# Mutations in a minibinder against a NUDIX hydrolase

Target, a NUDIX hydrolase from the Terrabacteria group (possibly one domain of it): MTSNSWNGSGPPWRPPVRTPEPTGAVAANEVRIPVRSGGQRWLVSWHPPPDPPAGTPHGAEGVCVTSGGDVVLITPDGVAWDLPAGRPEPGEDWEQTLHREMDEEACATVLAARLLGFTRGECLTGPERGKVLVRSVWRADVELRPWEARFEIMARRVVAPDEVEDALSLGSHPFAPFIRRELREAAVSHIGRSAP

Starting binder, 83 residues: MEEFLKKELEYLVKKFSKKFNLNEKEVEEFRKFFEEALDDYLNEEAEEGESEDEYKERIAKEMEEDMISYLVEKLSGRFRFKR

Structure prediction before any mutation:
């Protein structure tokens, strides 16, 4: 038997018990998937449109599609690629946040937007424990301007629909189940390019 | 349990600081982040039937994986819920 002897002074080990959940109302049929992000563990769920789930609005994410049917990705570090997204400015609603963030991060003008749903994340650990954040997720038909590095984003990339999953490294991406859902809802998957 | 986790934290901070070539400021921020999270680890619910040794091993592994997640994303400047 491996050593199970009591190593400290004091009483025998008492297993920790659950503290009451700090979150507000959660839908009874909500599926919450554990995600590790930034050294913190989150419980993340998908919520269909049109009504946002309970939580603090935390901005907008865009599956940005060009007129040629290609998808726009950005990278903050030149290595890892992601969908453009960001937090609201004071006074912004979901769609205003979408337009501004696509403009800032991707140099993309949103011509038409379709709400796909929401991600809701509850932080379980670390400095943000107890936070419940909600991000709106959109299909955005965009017109691209020449790219310029104006914010914390190092580069932009435009990829064909059948290359998106590889470009996002979904095999190891912490949010892969949600991004796959978002791409499916946006009707961006293994659709090849249309011939001119 | 607390002494076990504090020892494990110190060990992992030293290990990963060397592996990721952290400077002194980065080491301090890294250590502080997880020192402030210690109560979260100490209060994680034990699984039914889990022995003390099994619980310690699982929690230490969770902390190690969180540390890797912190370093990969913090050093790259990417925090999805932060940005």

The site includes a proline-rich target loop (W13 to R18), a turn flanked by target R36 and R41, and the target loop from T125 to R129. The binder's second and third helices, and the loop joining them, face these features, while its tail reaches toward target H58, D82 and F175. All structures and effects on binding are computational judgments, and none is measured.

Each variant is built on the running best and compared with it. Mutations always refer to the binder.

## L5I/E45P

L5, in the first helix, has no steady target contact, while loop residue E45 forms a salt bridge with target R18. With L5I/E45P, predicted binding goes up, and the variant becomes the running best.

P45 gives up the salt bridge but lies against target V17 and R18, while I5 stays out of contact. Binder M1 also meets target W13, and binder E36 meets target P127. Proline may stiffen the loop against a largely nonpolar surface, though neither mutation is tested alone.

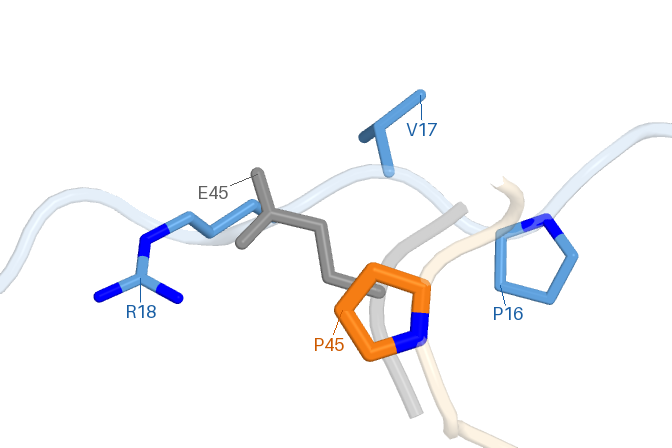
E45P beside target P16, V17 and R18, with the old side chain gray, the new one orange and target residues blue. Dashes in these pictures mark polar contacts in a single prediction; only those that persist from model to model count as bonds in the text.

## Y41L/E44K

Y41, in the second helix, grazes target R41, and E44 forms a salt bridge with that arginine. This variant is predicted to bind much more loosely and is dropped.

L41 makes no steady contact, K44 puts a positive charge near target R41, and binder E62 and E65 lose interactions with target R36. Repulsion is a plausible cause, but losing the tyrosine may also matter.

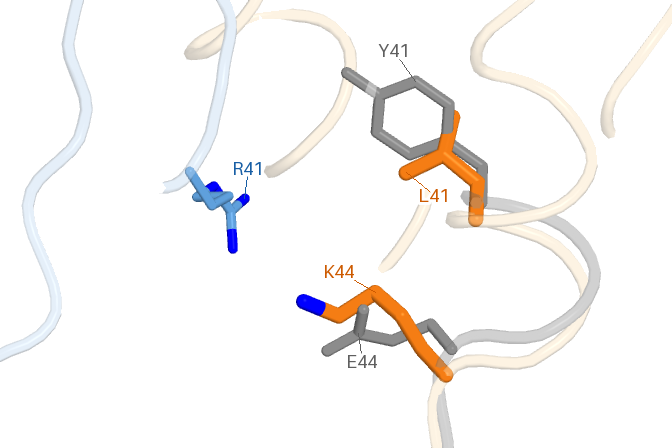
E44K and Y41L with target R41.

## E44Q/K82L

E44 pairs with target R41, and tail residue K82 only brushes target R87. In the running best, E44Q/K82L seems inconsequential for predicted binding, so it is not kept.

Q44 loses the salt bridge, while L82 hydrogen-bonds to target R87 through its backbone. The bridge appears dispensable, unless gains in the tail offset its loss.

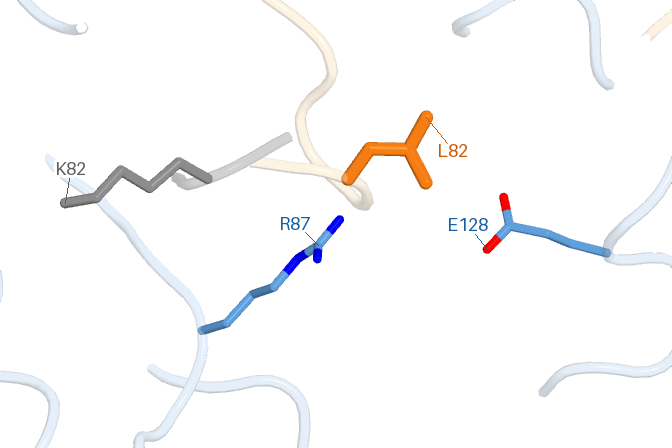
K82L with target R87 and E128, the old binder laid onto the new pose.

## N43K/D66N

N43 lightly touches target P16. D66, in the third helix, forms salt bridges with target R36 and R41 and rests on target G39. The modelled hold after these mutations is neither tighter nor looser, and the running best stands.

K43 has no steady contact. N66 hydrogen-bonds to target R36 and still rests on G39, suggesting that an amide of similar shape can stand in for the acid.

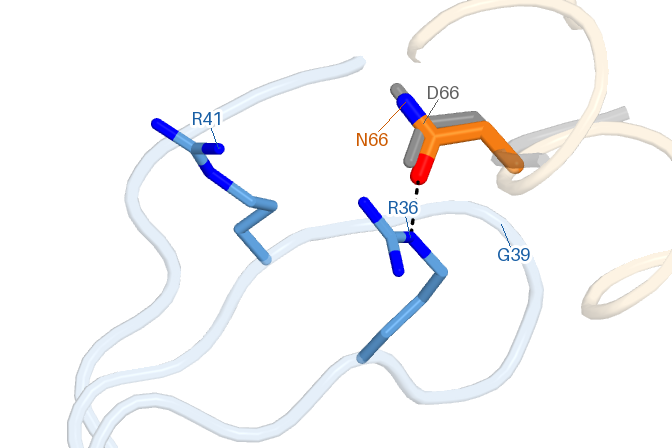
D66N with target R36, G39 and R41.

## F34V/Y55T

F34, in the second helix, grazes target G39, while Y55, in the third, lies against target W13 and P16. Predicted binding falls sharply with F34V/Y55T, which is discarded.

Neither smaller residue keeps a steady contact. The pose shifts, and binder M1, F33 and P45 each lose a contact. Removing two aromatic rings probably costs both surface packing and support within the binder.

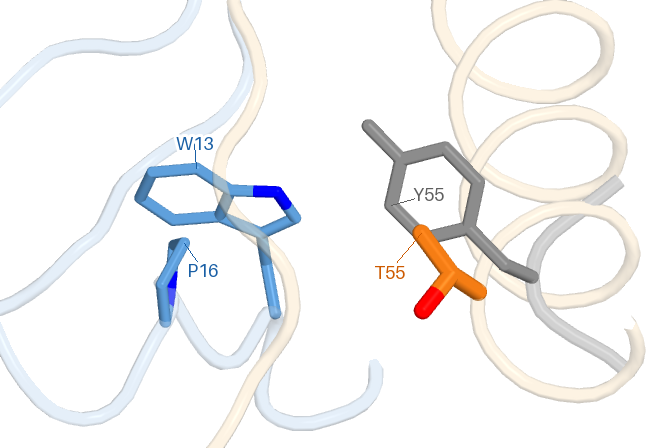
Y55T with target W13 and P16.

## F34L/E50Q

F34 makes only marginal contact with target G39, as does loop residue E50 with target W13. The variant is expected to bind far more weakly than the running best and is set aside.

L34 has no steady contact, and Q50 remains marginal. The small contact changes do not explain the loss. Both replacements of F34 accompany large drops, so its ring may support the binder's fold.

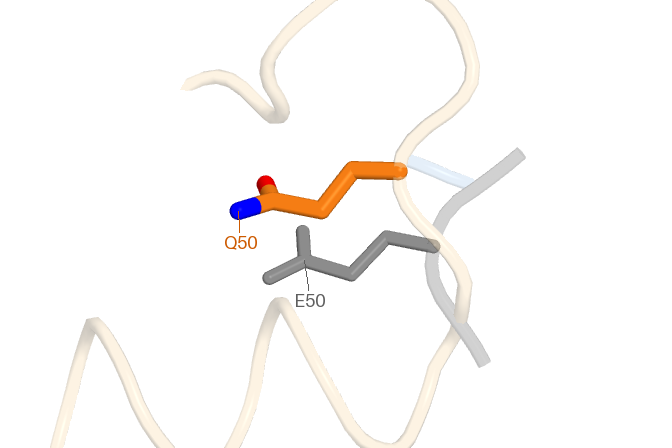
E50Q, with no target residue close enough to be drawn.

## P45E/D66L

P45 lies against target V17 and R18, and D66 bridges target R36 and R41. This pair appears strongly unfavorable to predicted binding and is not carried forward.

The model cannot place the binder with confidence, so no new contacts can be read. Leucine cannot hydrogen-bond to the arginines through its side chain, a plausible liability, but the return to E45 may contribute.

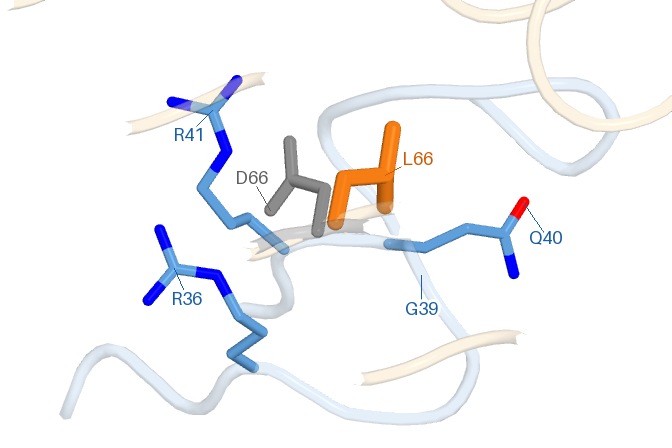
D66L with target R36, G39, Q40 and R41, the variant laid onto the earlier design's pose.

## Y41D/Y70R

Y41 skims target R41, and Y70, in the third helix, skims target G38 and G39. The computed hold becomes much looser with Y41D/Y70R, leaving the running best unchanged.

D41 forms a salt bridge with target R41, and R70 forms one with target E128. However, the pose shifts, and binder F33, D40 and E44 lose contacts. The new ion pairs apparently fail to compensate for the disturbed fit.

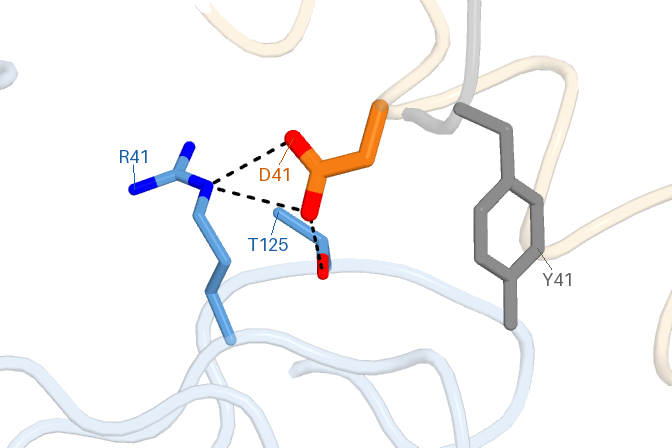
Y41D with target R41 and T125, the old binder laid onto the new pose.

## A37M/R78L

A37, in the second helix, barely reaches target G126 and R129. Tail residue R78 has no steady contact in the running best. Predicted binding rises with A37M/R78L, and both mutations are carried forward.

M37 packs against target T125 and G126, and L78 against target P76, A80 and D82. Binder Y70 also settles onto target G38. Both new side chains plausibly fill underused surface, although their contributions cannot be separated.

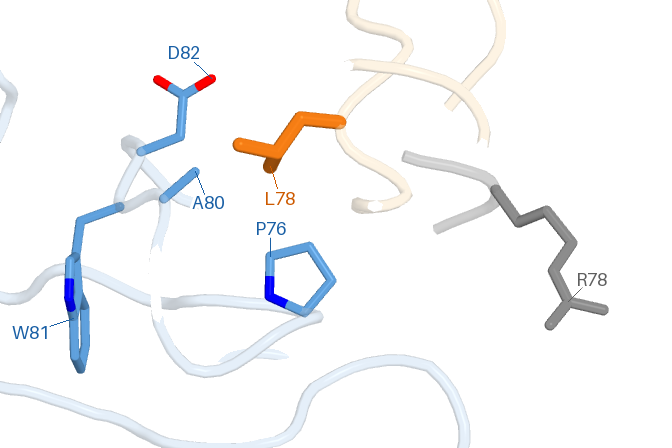
R78L with target P76, A80, W81 and D82, the old binder laid onto the new pose.

## F79N/K82E

In the tail, F79 rests on target G38, and the backbone of K82 hydrogen-bonds to target R87. This variant is predicted to bind more tightly and takes over as the running best.

N79 only grazes target S37 and G38, while E82 keeps the backbone bond but sits near the like-charged target E128. These contacts do not explain the gain. Binder F81 newly touches target S37, so the tail may seat better.

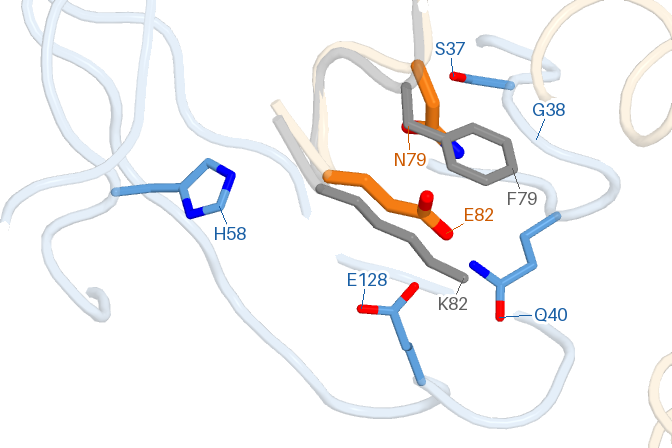
K82E and F79N with target S37, G38, Q40, H58 and E128.

## M37P/L78F

M37 covers target T125 and G126, and L78 covers target P76, A80 and D82. Placed in the running best, M37P/L78F seems unfavorable to predicted binding and is dropped.

F78 keeps the same partners, but P37 touches only target G126, and binder Y70 leaves target G38. Proline may distort the second helix, though the larger ring could also fit less well.

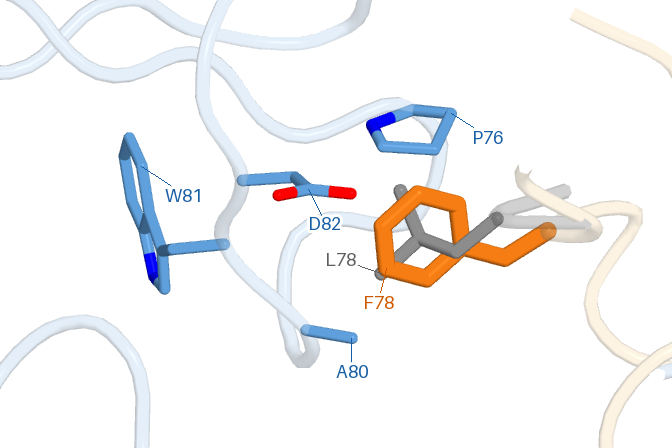
L78F with target P76, A80, W81 and D82.

## M1Y/D66T

M1 lies against target W13, and D66 pairs with target R36 and R41. The predicted hold is far looser after these mutations, and neither is kept.

Y1 merely brushes target T2 and S3, while binder A46 and Y55 lose their interactions with target P16. T66 hydrogen-bonds to target R36, as asparagine does, so lost charge alone is an unlikely explanation. Threonine's branching may strain the helix, or Y1 may unsettle the contacts around target W13.

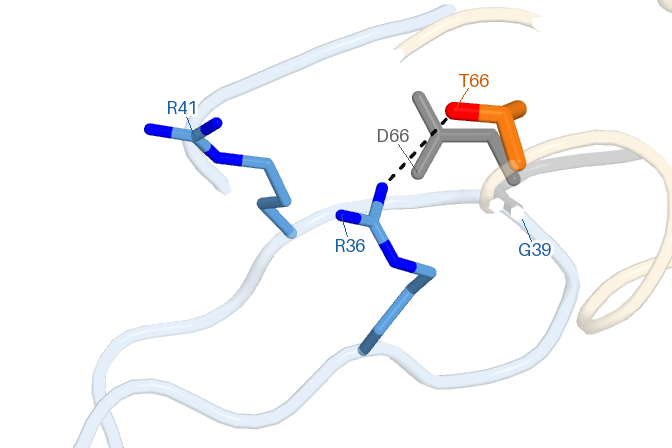
D66T with target R36, G39 and R41.

## Y11R/E65L

Y11, in the first helix, has no steady contact. E65, in the third, packs against target R36 and forms a salt bridge with it. Predicted binding stays put with Y11R/E65L, so the running best is retained.

R11 remains out of contact, and L65 preserves the packing. The bridge may be redundant because binder E62 and D66 also serve this arginine.

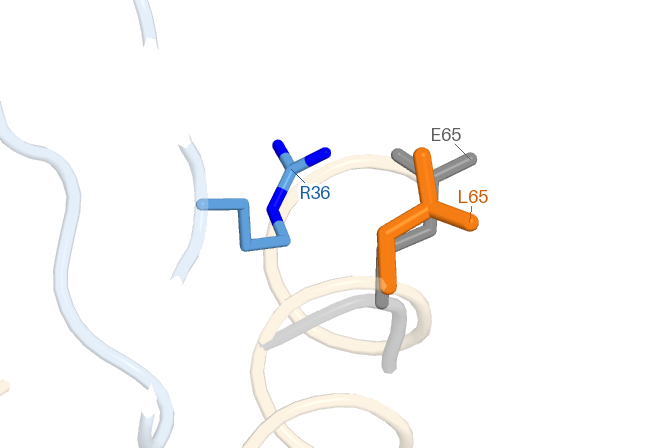
E65L with target R36.

## M37Y/D66W

M37 sits against target T125 and G126, while D66 engages target R36 and R41. The variant is computed to bind much more loosely and is discarded.

Y37 touches only target G126. W66 lies against both arginines without salt bridges, and binder E62 loses its bridge to target R41. The rings may be too bulky for these positions.

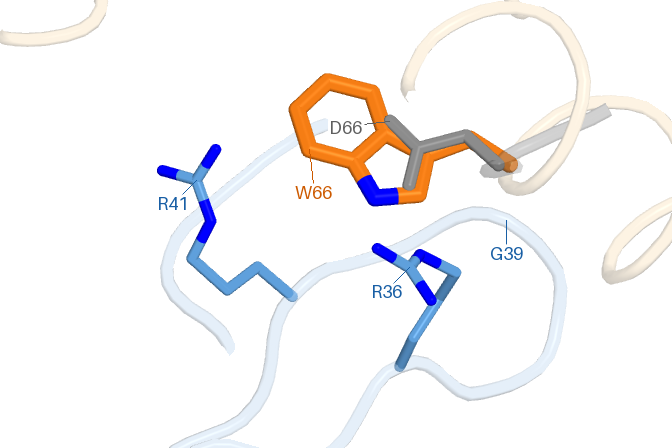
D66W with target R36, G39 and R41.

## D66N/Y70F

D66 bridges the same two target arginines, and Y70 rests on target G38. These mutations appear to make little difference to predicted binding and are not adopted.

N66 again hydrogen-bonds to target R36, and F70 stays on target G38, although binder E44 loses its bridge to target R41. Size and polarity seem more important than charge at position 66, and the hydroxyl of Y70 looks dispensable.

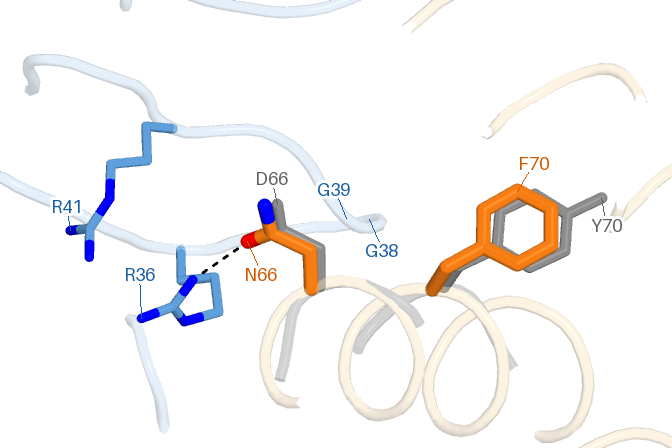
D66N and Y70F with target R36, G38, G39 and R41.

## D40E/E50Q

D40, in the second helix, touches target T125, hydrogen-bonds to the backbone of target G126 and forms a salt bridge with target R129. E50 grazes target W13. The modelled hold is essentially unchanged by D40E/E50Q, and the running best stands.

E40 keeps the packing and hydrogen bond but loses the apparently nonessential bridge. Q50 stays marginal, and its tolerance here points toward F34L as the likelier cause of the loss with F34L/E50Q.

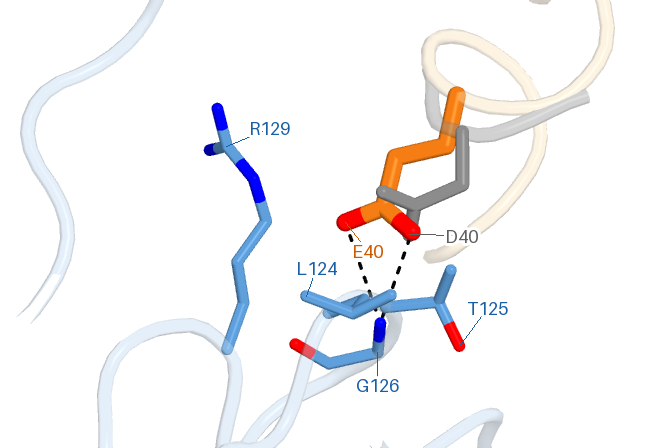
D40E with target L124, T125, G126 and R129.

## Final design

The overall best carries L5I/A37M/E45P/R78L/F79N/K82E. It is predicted to bind far better than the starting binder, with a confidently modelled interface.

Final sequence: MEEFIKKELEYLVKKFSKKFNLNEKEVEEFRKFFEEMLDDYLNEPAEEGESEDEYKERIAKEMEEDMISYLVEKLSGLNRFER

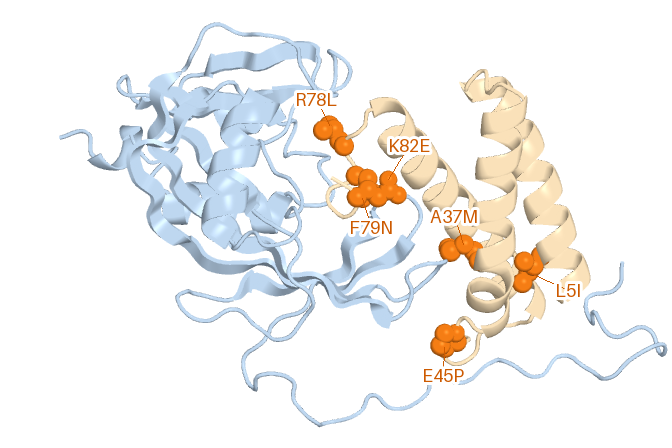
The final complex, with the target pale blue, the binder pale orange and side chains that differ from the start as orange spheres.

## What the predictions favor

Mutations come in pairs, so preferences at single positions are inferences. Along target W13 to R18, the predictions favor nonpolar packing from binder M1, P45, A46 and Y55. Around target R36 and R41, they favor the acidic cluster of binder E44, E62, E65 and D66. Individual salt bridges appear expendable, but position 66 suits a small polar residue, aspartate or asparagine.

The target loop at T125 to P127 suits flexible, nonpolar M37 and a hydrogen-bonding acid at binder position 40. Target G38 accepts an aromatic ring at binder position 70, and target P76 and A80 suit L78.

Several unmutated residues also carry the modelled interface. Binder F33 packs on target G39, Q40 and P127, and binder S69 and E73 hydrogen-bond to the target turn at S37 to G39. In the tail, F81 nestles among target W42, L133 and F175, while R80 and R83 pair with target E61, D82 and E105.

The predictions disfavor variants with lysine at binder position 44, leucine, threonine or tryptophan at 66, or proline or tyrosine at 37. They also argue against shrinking binder F34, Y41 or Y55, even though the first two hardly contact the target.